Side-chain recognition between a minibinder and a bacterial methionine--tRNA ligase

The target is a bacterial methionine--tRNA ligase, possibly a single domain of it, with the sequence: MSHHSNIIDFNDFTKVRMHAGTIITAIMNHKARKPAYVLEIDFGDLGIKTSSAQITEHYSPDDLIGCQIIAVMNFMPKNIAGITSEVLVLACVSKENGTILLHPSKQVPNGSPVL

The starting design is a minibinder of 94 residues: EEDEEEEEELGDFPLEVRKRVIKIARKYLEKIKQGKFPKRLIKKVGKSLKERIEEILIENGASKEQIKKVFEVIAKFSKRLGVDDKELLDVLLN

This is the structural model for those sequences.
């Protein structure tokens, strides 16, 4: 190991495929132990993807519909309380504000990559 | 205000339920009007709205007939807001 554990290469960063998408549905997953939404997200040419996201504290479904988010799209899909979660929606987490979604500062085409 | 007419047409429900339903409908309809969704997804967004409203109505003891009436009101509301999309209206009314 030639590096400290927390230092990465640019090639490591490029392995994480992050894209913008627009939430088109948001439904409470009543089977989840912790409150979570099942989201369907439009990533344009990359398709519609499902995510389980623990963002119920500050967001209602009607607040979420039509909002752009950033998600990691190249994790192995994961079953969470009966839902196949295909992407990881990114958020800032703090004690003060809880879990707060990341957005592009201006509208971009769905599927736009984060570089 | 403008939404009071739609709220009054839902008079079979408590005022707080009526306001909640119409507020949610307005949020979805305004986002559709703003072009937040491509045309090909309007049907799916409409189904999402319908499911969201049905859940609230069922939690408040609505019959199937009451639910149908609510969506007739929401379809009229959609047209009043300038959202006259055939696929959306078909989802709401059927």
């Amino acid at each position: 190991m030639s590096h400290h554990s927390n230092i990465i290469d640019f090639n490591d960063f490029t392995k994480v495929r992050m894209h913008a998408g627009t939430i088109i549905t948001a439904i409470m997953n009543h089977k989840a132990r912790k409150p979570a939404y099942v989201l369907e997200i439009d990533f344009g040419d990359l398709g519609i993807k499902t995510s389980s996201a623990q963002i119920t504290e500050h967001y209602s479904p009607d607040d979420l519909i039509g909002c752009q988010i950033i998600a990691v799209m190249n994790f192995m899909p994961k079953n969470i309380a009966g839902i196949t979660s295909e992407v990881l929606v990114l958020a800032c987490v703090s004690k003060e504000n809880g879990t707060i979604l990341l957005h592009p500062s201006k509208q971009v085409p769905n599927g736009s990559p984060v570089l | 205000e403008e939404d009071e007419e739609e709220e009054e047409e839902l008079g079979d429900f408590p005022l707080e339920v009526r306001k909640r339903v119409i507020k949610i409908a307005r949020k979805y309809l305004e986002k559709i009007k703003q072009g937040k969704f491509p045309k090909r997804l309007i049907k799916k967004v409409g189904k999402s709205l319908k499911e969201r409203i049905e859940e609230i109505l069922i939690e408040n003891g609505a019959s199937k007939e009451q639910i149908k009436k609510v969506f007739e009101v929401i379809a009229k509301f959609s047209k009043r807001l300038g959202v006259d999309d055939k696929e959306l209206l078909d989802v709401l009314l059927n």

The site combines exposed hydrophobic side chains with acidic ones. Target Ile24 and Thr25 lie on a strand, with Glu40, Asp42 and Ile48 on strands nearby. A helical segment carries target Pro61, Asp62 and Asp63 and leads into Ile65 and Gly66. From its second helix, the starting binder directs Ile24, Lys27, Tyr28 and Lys31 toward target Asp62 and its neighbours. Binder Phe37, in the following loop, rests on target Ile24, Ile65 and Gly66. The binder's third helix covers the strands with Arg40, Leu41, Lys44 and Ser48, and reaches the helical segment with Arg52.

All structures and outcomes here are computed rather than measured, and real binding may differ. Each variant is made from, and compared with, the best design so far, called the incumbent.

R52W is predicted to be deleterious. In the starting design, binder Arg52 lies against target Pro61 and forms a salt bridge with target Asp62. With tryptophan in its place, the binder has no reliable placement on the target. The indole cannot supply the charge, and its rigid bulk may be hard to fit at this point on the third helix. The starting design remains the incumbent.

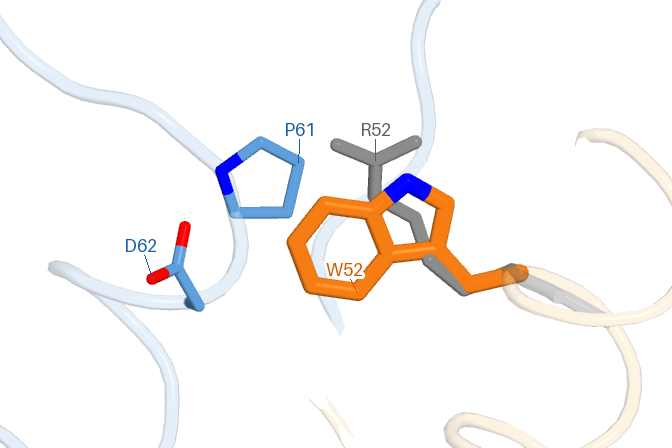
R52W is shown beside target Pro61 and Asp62, with the old side chain in gray, the new one in orange and the target's residues in blue. Dashes in these pictures mark polar contacts in a single prediction; the discussion ignores those that don't recur across predictions.

R52N is predicted to bind far more tightly. Binder Asn52 gives up the salt bridge but stays against target Pro61 and makes a hydrogen bond to the backbone of target Ala26. Along the same helix, binder Ser48 also bonds to that backbone, while binder Glu51 and Glu55 meet target Ile27 and His30, respectively. Binder Arg40 loses its salt bridge to target Asp42, and binder Lys44 leaves target Ile24. A short amide probably lets this part of the helix settle against the target strand, an advantage that seems to outweigh the lost ion pairs. R52N is carried forward.

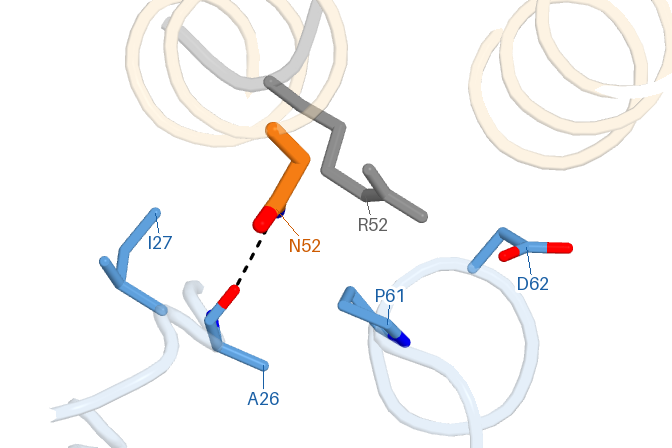
R52N is shown with target Ala26, Ile27, Pro61 and Asp62.

With V45L, the modelled interaction gets much weaker. Binder Val45, in the third helix, touches target Ile24. Leucine keeps that contact and extends to target Ile65, but binder Leu41 parts from target Ile48. The longer side chain may act as a wedge, gaining a local contact while disturbing the fit around it. Valine stays.

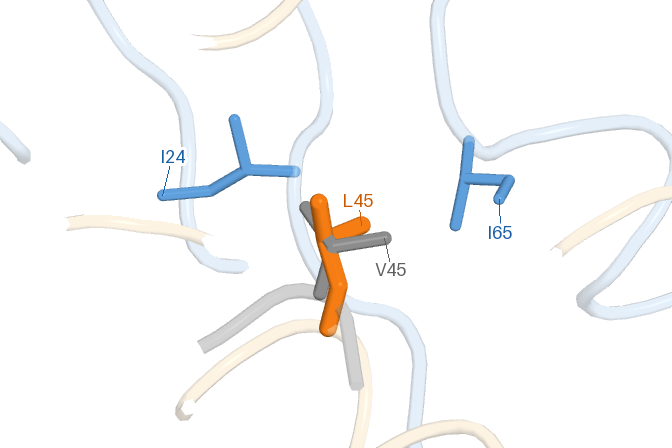
V45L is shown with target Ile24 and Ile65.

S48N/G61D scores above the incumbent. Like the serine before it, binder Asn48 lies against target Thr25 and hydrogen-bonds to the backbone of target Ala26. Binder position 61 is in a loop and has no lasting contact with the target as either residue. Elsewhere, binder Lys44 now rests on target Ile24 and Thr25, and binder Glu55 on target Ile27, suggesting a more closely seated third helix. The two changes arrive together, so neither can take the credit alone. The incumbent becomes S48N/R52N/G61D.

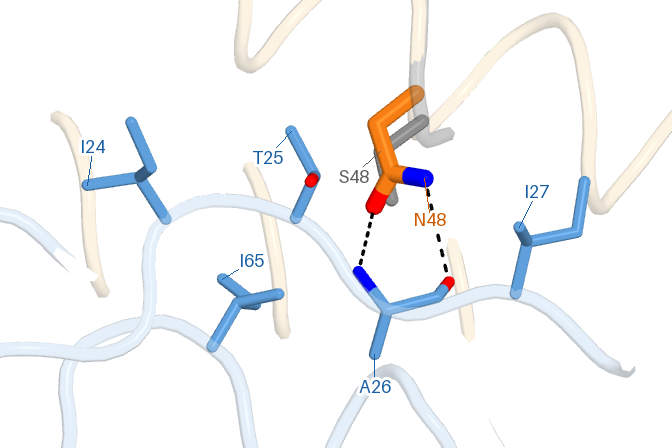
S48N is shown with target Ile24, Thr25, Ala26, Ile27 and Ile65.

K23R is predicted to be neutral. Binder Lys23, in the second helix, makes no persistent contact, whereas arginine forms a salt bridge with target Asp62. That carboxylate already pairs with binder Lys27, so another cation may add little once the cost of shedding water is paid. The change is not kept.

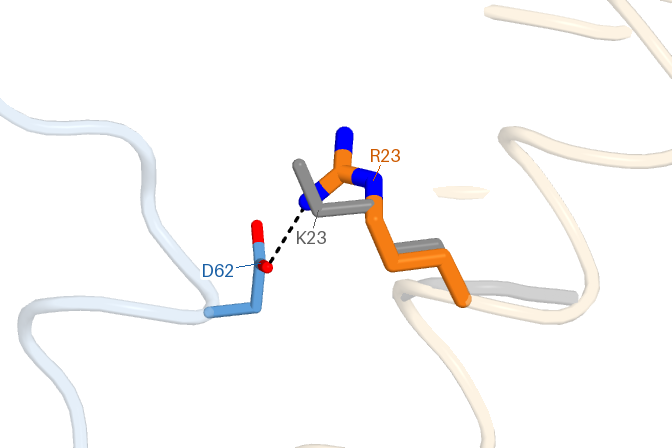
K23R is shown with target Asp62.

I24V/N48Y is predicted to be very harmful. In the incumbent, binder Ile24 leans on target Asp62, and binder Asn48 fits against target Thr25 and Ala26. The variant has no well-defined binding arrangement. A tyrosine ring could be too large for the space beside the strand, although the shortening of binder residue 24 may also contribute.

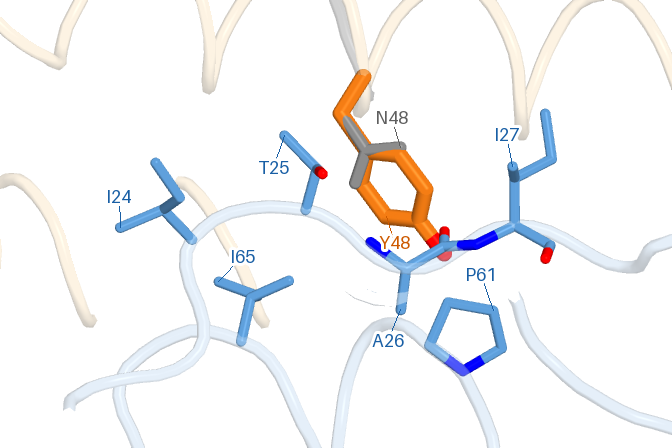
N48Y is overlaid on the incumbent's pose, near target Thr25, Ala26, Ile27, Pro61 and Ile65.

K27A/P38Y scores far below the incumbent. Binder Lys27 forms salt bridges with target Asp62 and Asp63; alanine still touches Asp62 but has no charge to offer. In the binder's loop, Pro38 only grazes target Asp42, and tyrosine does no more than brush target Asp42 and Asn110. Binder Leu41 also loses target Ile48. Removing a cation from an acidic patch is a plausible cost, but replacing the proline could alter the loop as well.

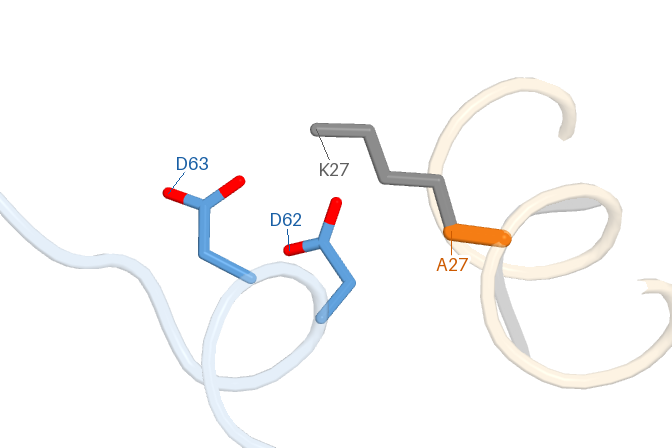
K27A is shown with target Asp62 and Asp63.

For K31R/E51R, the modelled interaction gets far weaker. Binder Lys31 donates hydrogen bonds to the backbone of target Asp62, Asp63 and Ile65 and lies along the Ile65 side chain, while binder Glu51 rests on target Ile27. The variant cannot be placed with confidence. A compact ammonium group suits the carbonyls gathered at the end of a helix, and a flat guanidinium may not, but the change at binder position 51 could share the blame.

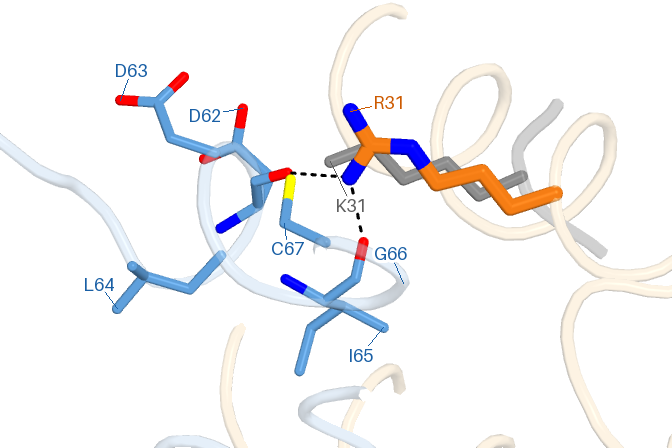
K31R is shown with the target segment from Asp62 to Cys67.

Y28W is predicted to bind more weakly. Binder Tyr28, in the second helix, sits against target Asp62 and Ile65. Tryptophan retains these partners and adds target Pro61, yet binder Ile24 loses its contact with target Asp62. The larger ring system may push the neighbouring turn of the helix away, so tyrosine's smaller footprint appears to be the better fit.

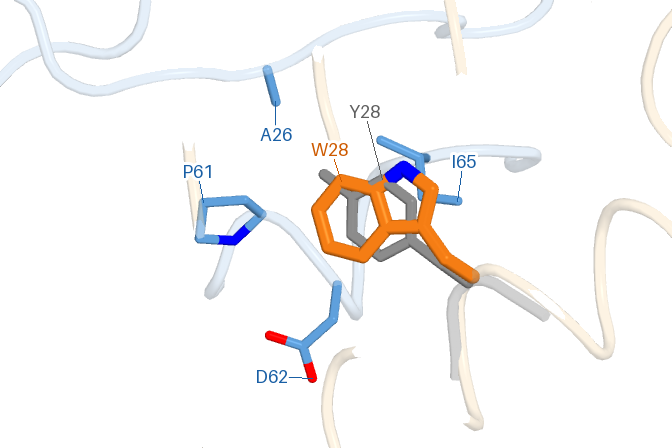
Y28W is shown with target Ala26, Pro61, Asp62 and Ile65.

K36L scores about level with the incumbent. At this binder loop position, lysine and leucine both touch target Gly66. The contact seems to need only an aliphatic surface, which either side chain provides, and the charge appears dispensable. With nothing gained, lysine stays.

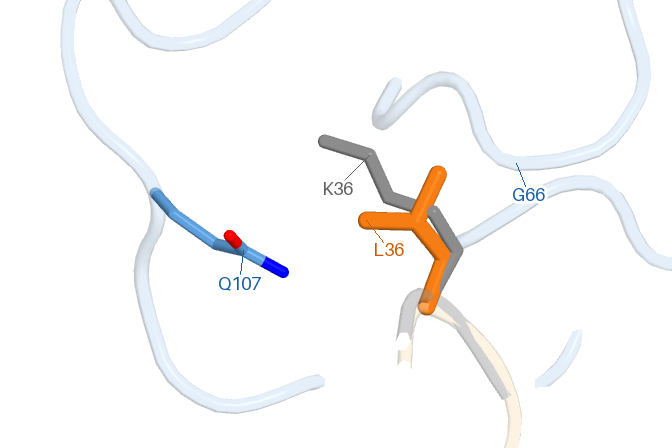
K36L is shown with target Gly66 and Gln107.

N48L is predicted to be strongly deleterious. Binder Asn48 contacts target Thr25 and bonds to the backbone of target Ala26, and with leucine no dependable complex emerges. Leucine is branched like asparagine and only somewhat larger, but its side chain cannot hydrogen-bond. Since serine also makes this bond, the likely requirement is a small polar group that satisfies the target backbone it covers.

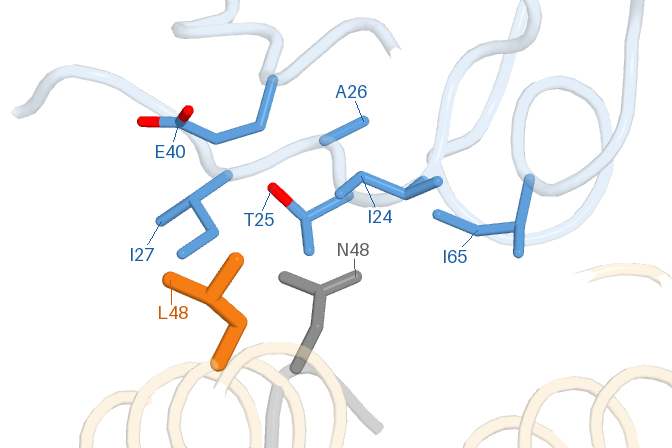
N48L is shown with target Ile24, Thr25, Ala26, Ile27, Glu40 and Ile65.

E51Q is predicted to be harmless, though no improvement. Binder Gln51 lies on target Ile27 as the glutamate does, while binder Glu55 slips off that same residue. The two side chains at position 51 have nearly the same shape, which suggests that the negative charge is not needed there. The incumbent keeps glutamate.

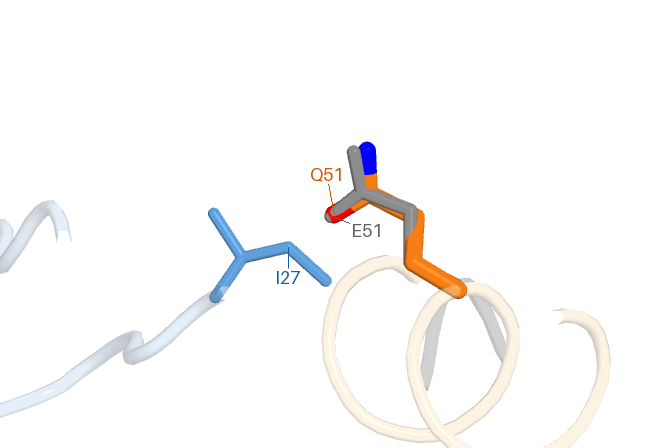
E51Q is shown with target Ile27.

Y28R makes the modelled interaction much weaker. Binder Arg28 still touches target Ile65 and replaces the ring's packing against target Asp62 with a salt bridge, and binder Arg40 regains its pairing with target Asp42. However, binder Lys27 loses its salt bridge to target Asp62, and binder Lys31 loses both its bond to the backbone of target Asp63 and its packing against target Ile65. The new cation appears to compete with the lysines and disrupt a more valuable arrangement.

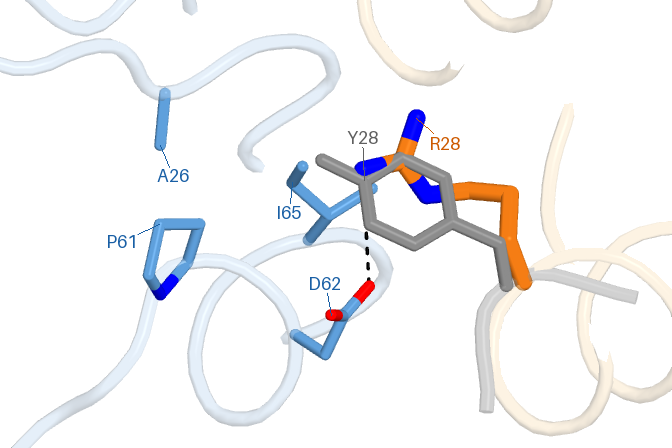
Y28R is shown with target Ala26, Pro61, Asp62 and Ile65.

Y28L/F37Y is predicted to bind far more weakly. Binder Tyr28 and Phe37 both touch target Ile65 in the incumbent, and the variant's position on the target is uncertain. Leucine lacks the flat face of a ring, and the new hydroxyl at binder position 37 may sit poorly by target Ile24 and Ile65. Either change, or both, could be responsible.

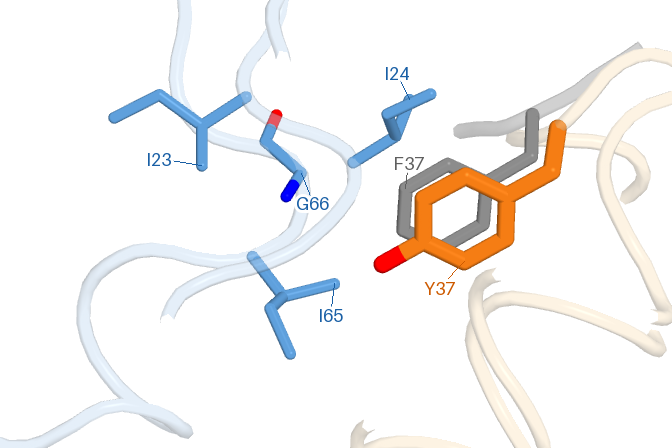
F37Y is shown with target Ile23, Ile24, Ile65 and Gly66.

N48M/E55L scores far below the incumbent. Both changes remove hydrogen-bonding groups from the third helix: binder Asn48 bonds to the backbone of target Ala26, and binder Glu55 bonds to target His30 while lying against it and target Ile27. No convincing binding mode remains. The result agrees with that of N48L, but leaves the separate cost of E55L unknown.

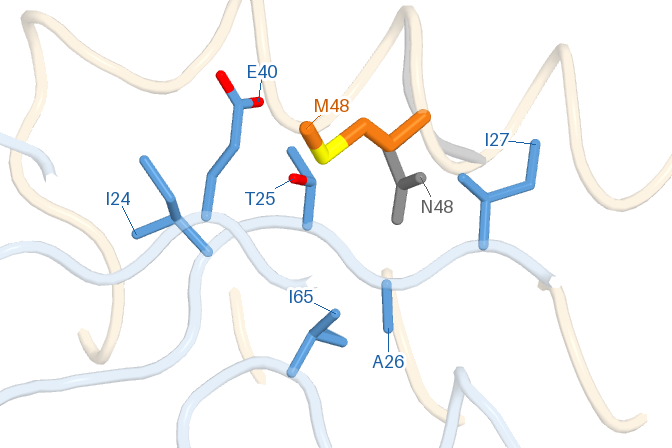
N48M is overlaid on the incumbent's pose, near target Ile24, Thr25, Ala26, Ile27, Glu40 and Ile65.

E51K/N52R is predicted to be highly deleterious. The restored binder Arg52 touches target Pro61 but lacks the asparagine's bond to target Ala26, and binder Lys51 scarcely reaches target Ile27. Binder Asn48 loses its own backbone bond, and binder Glu55 loses its contact with target Ile27 and its bond to target His30. Binder Arg40 pairs with target Asp42 again. This largely reverses the contacts seen with R52N, consistent with a long side chain holding the helix off the strand, though E51K may add to the damage.

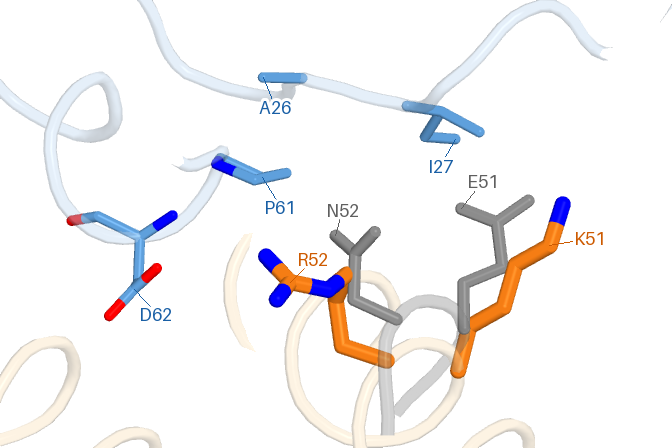
E51K/N52R is shown with target Ala26, Ile27, Pro61 and Asp62.

With Y28F/E51R, the modelled interaction gets much weaker. Binder Phe28 fails to hold the tyrosine's contacts with target Asp62 and Ile65, and binder Arg51 only skims target Ile27. Binder Lys31 loses its bond to the backbone of target Asp63, and binder Glu55 leaves target Ile27. The tyrosine hydroxyl may help position the ring, but no hydrogen bond to the target is seen that would explain this, and the charge reversal at binder position 51 is also a possible cause.

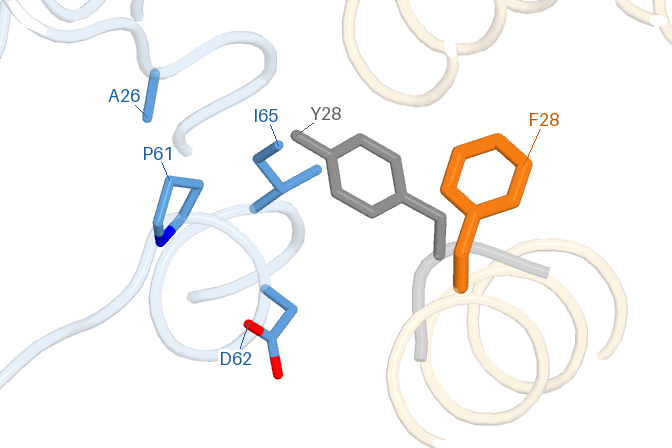
Y28F is shown with target Ala26, Pro61, Asp62 and Ile65.

Y28A/F37V is predicted to be very harmful. The rings of binder Tyr28 and Phe37 together cover target Ile24, Asp62, Ile65 and Gly66, and without them the binder finds no clear seat. Alanine and valine are probably too short to span this surface, although their individual effects cannot be separated.

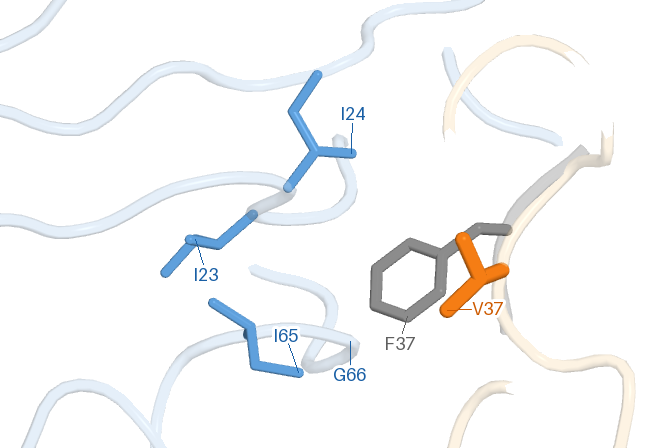
F37V is overlaid on the incumbent's pose, near target Ile23, Ile24, Ile65 and Gly66.

The best design overall is S48N/R52N/G61D. Its interface is modelled with confidence, and it is predicted to bind far more tightly than the starting design.

Its sequence is: EEDEEEEEELGDFPLEVRKRVIKIARKYLEKIKQGKFPKRLIKKVGKNLKENIEEILIENDASKEQIKKVFEVIAKFSKRLGVDDKELLDVLLN

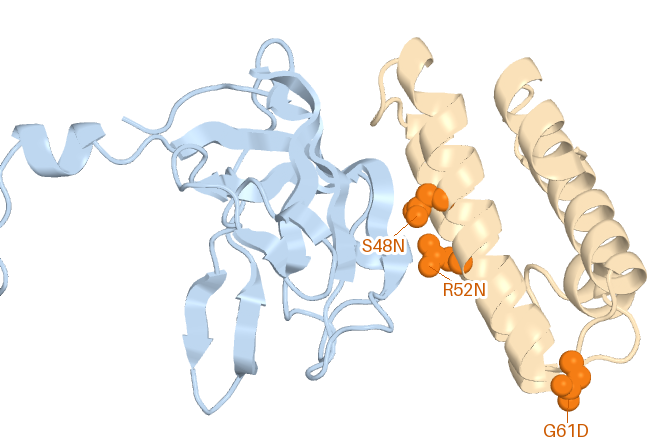
The whole final complex is shown with the target in pale blue, the binder in pale orange and the side chains that differ from the start as orange spheres.

Against the target strand around Ala26, the predictions favor short polar side chains that can bond to the backbone. Asparagine at binder position 52 is the clearest case, scoring above both arginine and tryptophan. Position 48 accepts serine or asparagine, while leucine is predicted to be very harmful, as are the paired changes that put methionine or tyrosine there. Binder Glu51 and Glu55 extend the interface over target Ile27 and His30. Glutamine serves about as well at position 51; every variant with a cation there scores far lower, though each carries a second change.

Around target Asp62, Asp63 and Ile65, the favored arrangement has binder Lys27 pairing with the acids, Lys31 bonding to the backbone and Tyr28 packing alongside them. Binder Phe37, Leu41 and Lys44 cover target Ile24, and that lysine also pairs with target Glu40. Of these binder residues, only Tyr28 is tested by single changes; support for the others comes from paired changes or contacts alone. Binder positions 23 and 36 tolerate the changes tried. The predictions disfavor added bulk at binder positions 28 and 45, and salt bridges gained at the expense of hydrogen bonds to the target's backbone.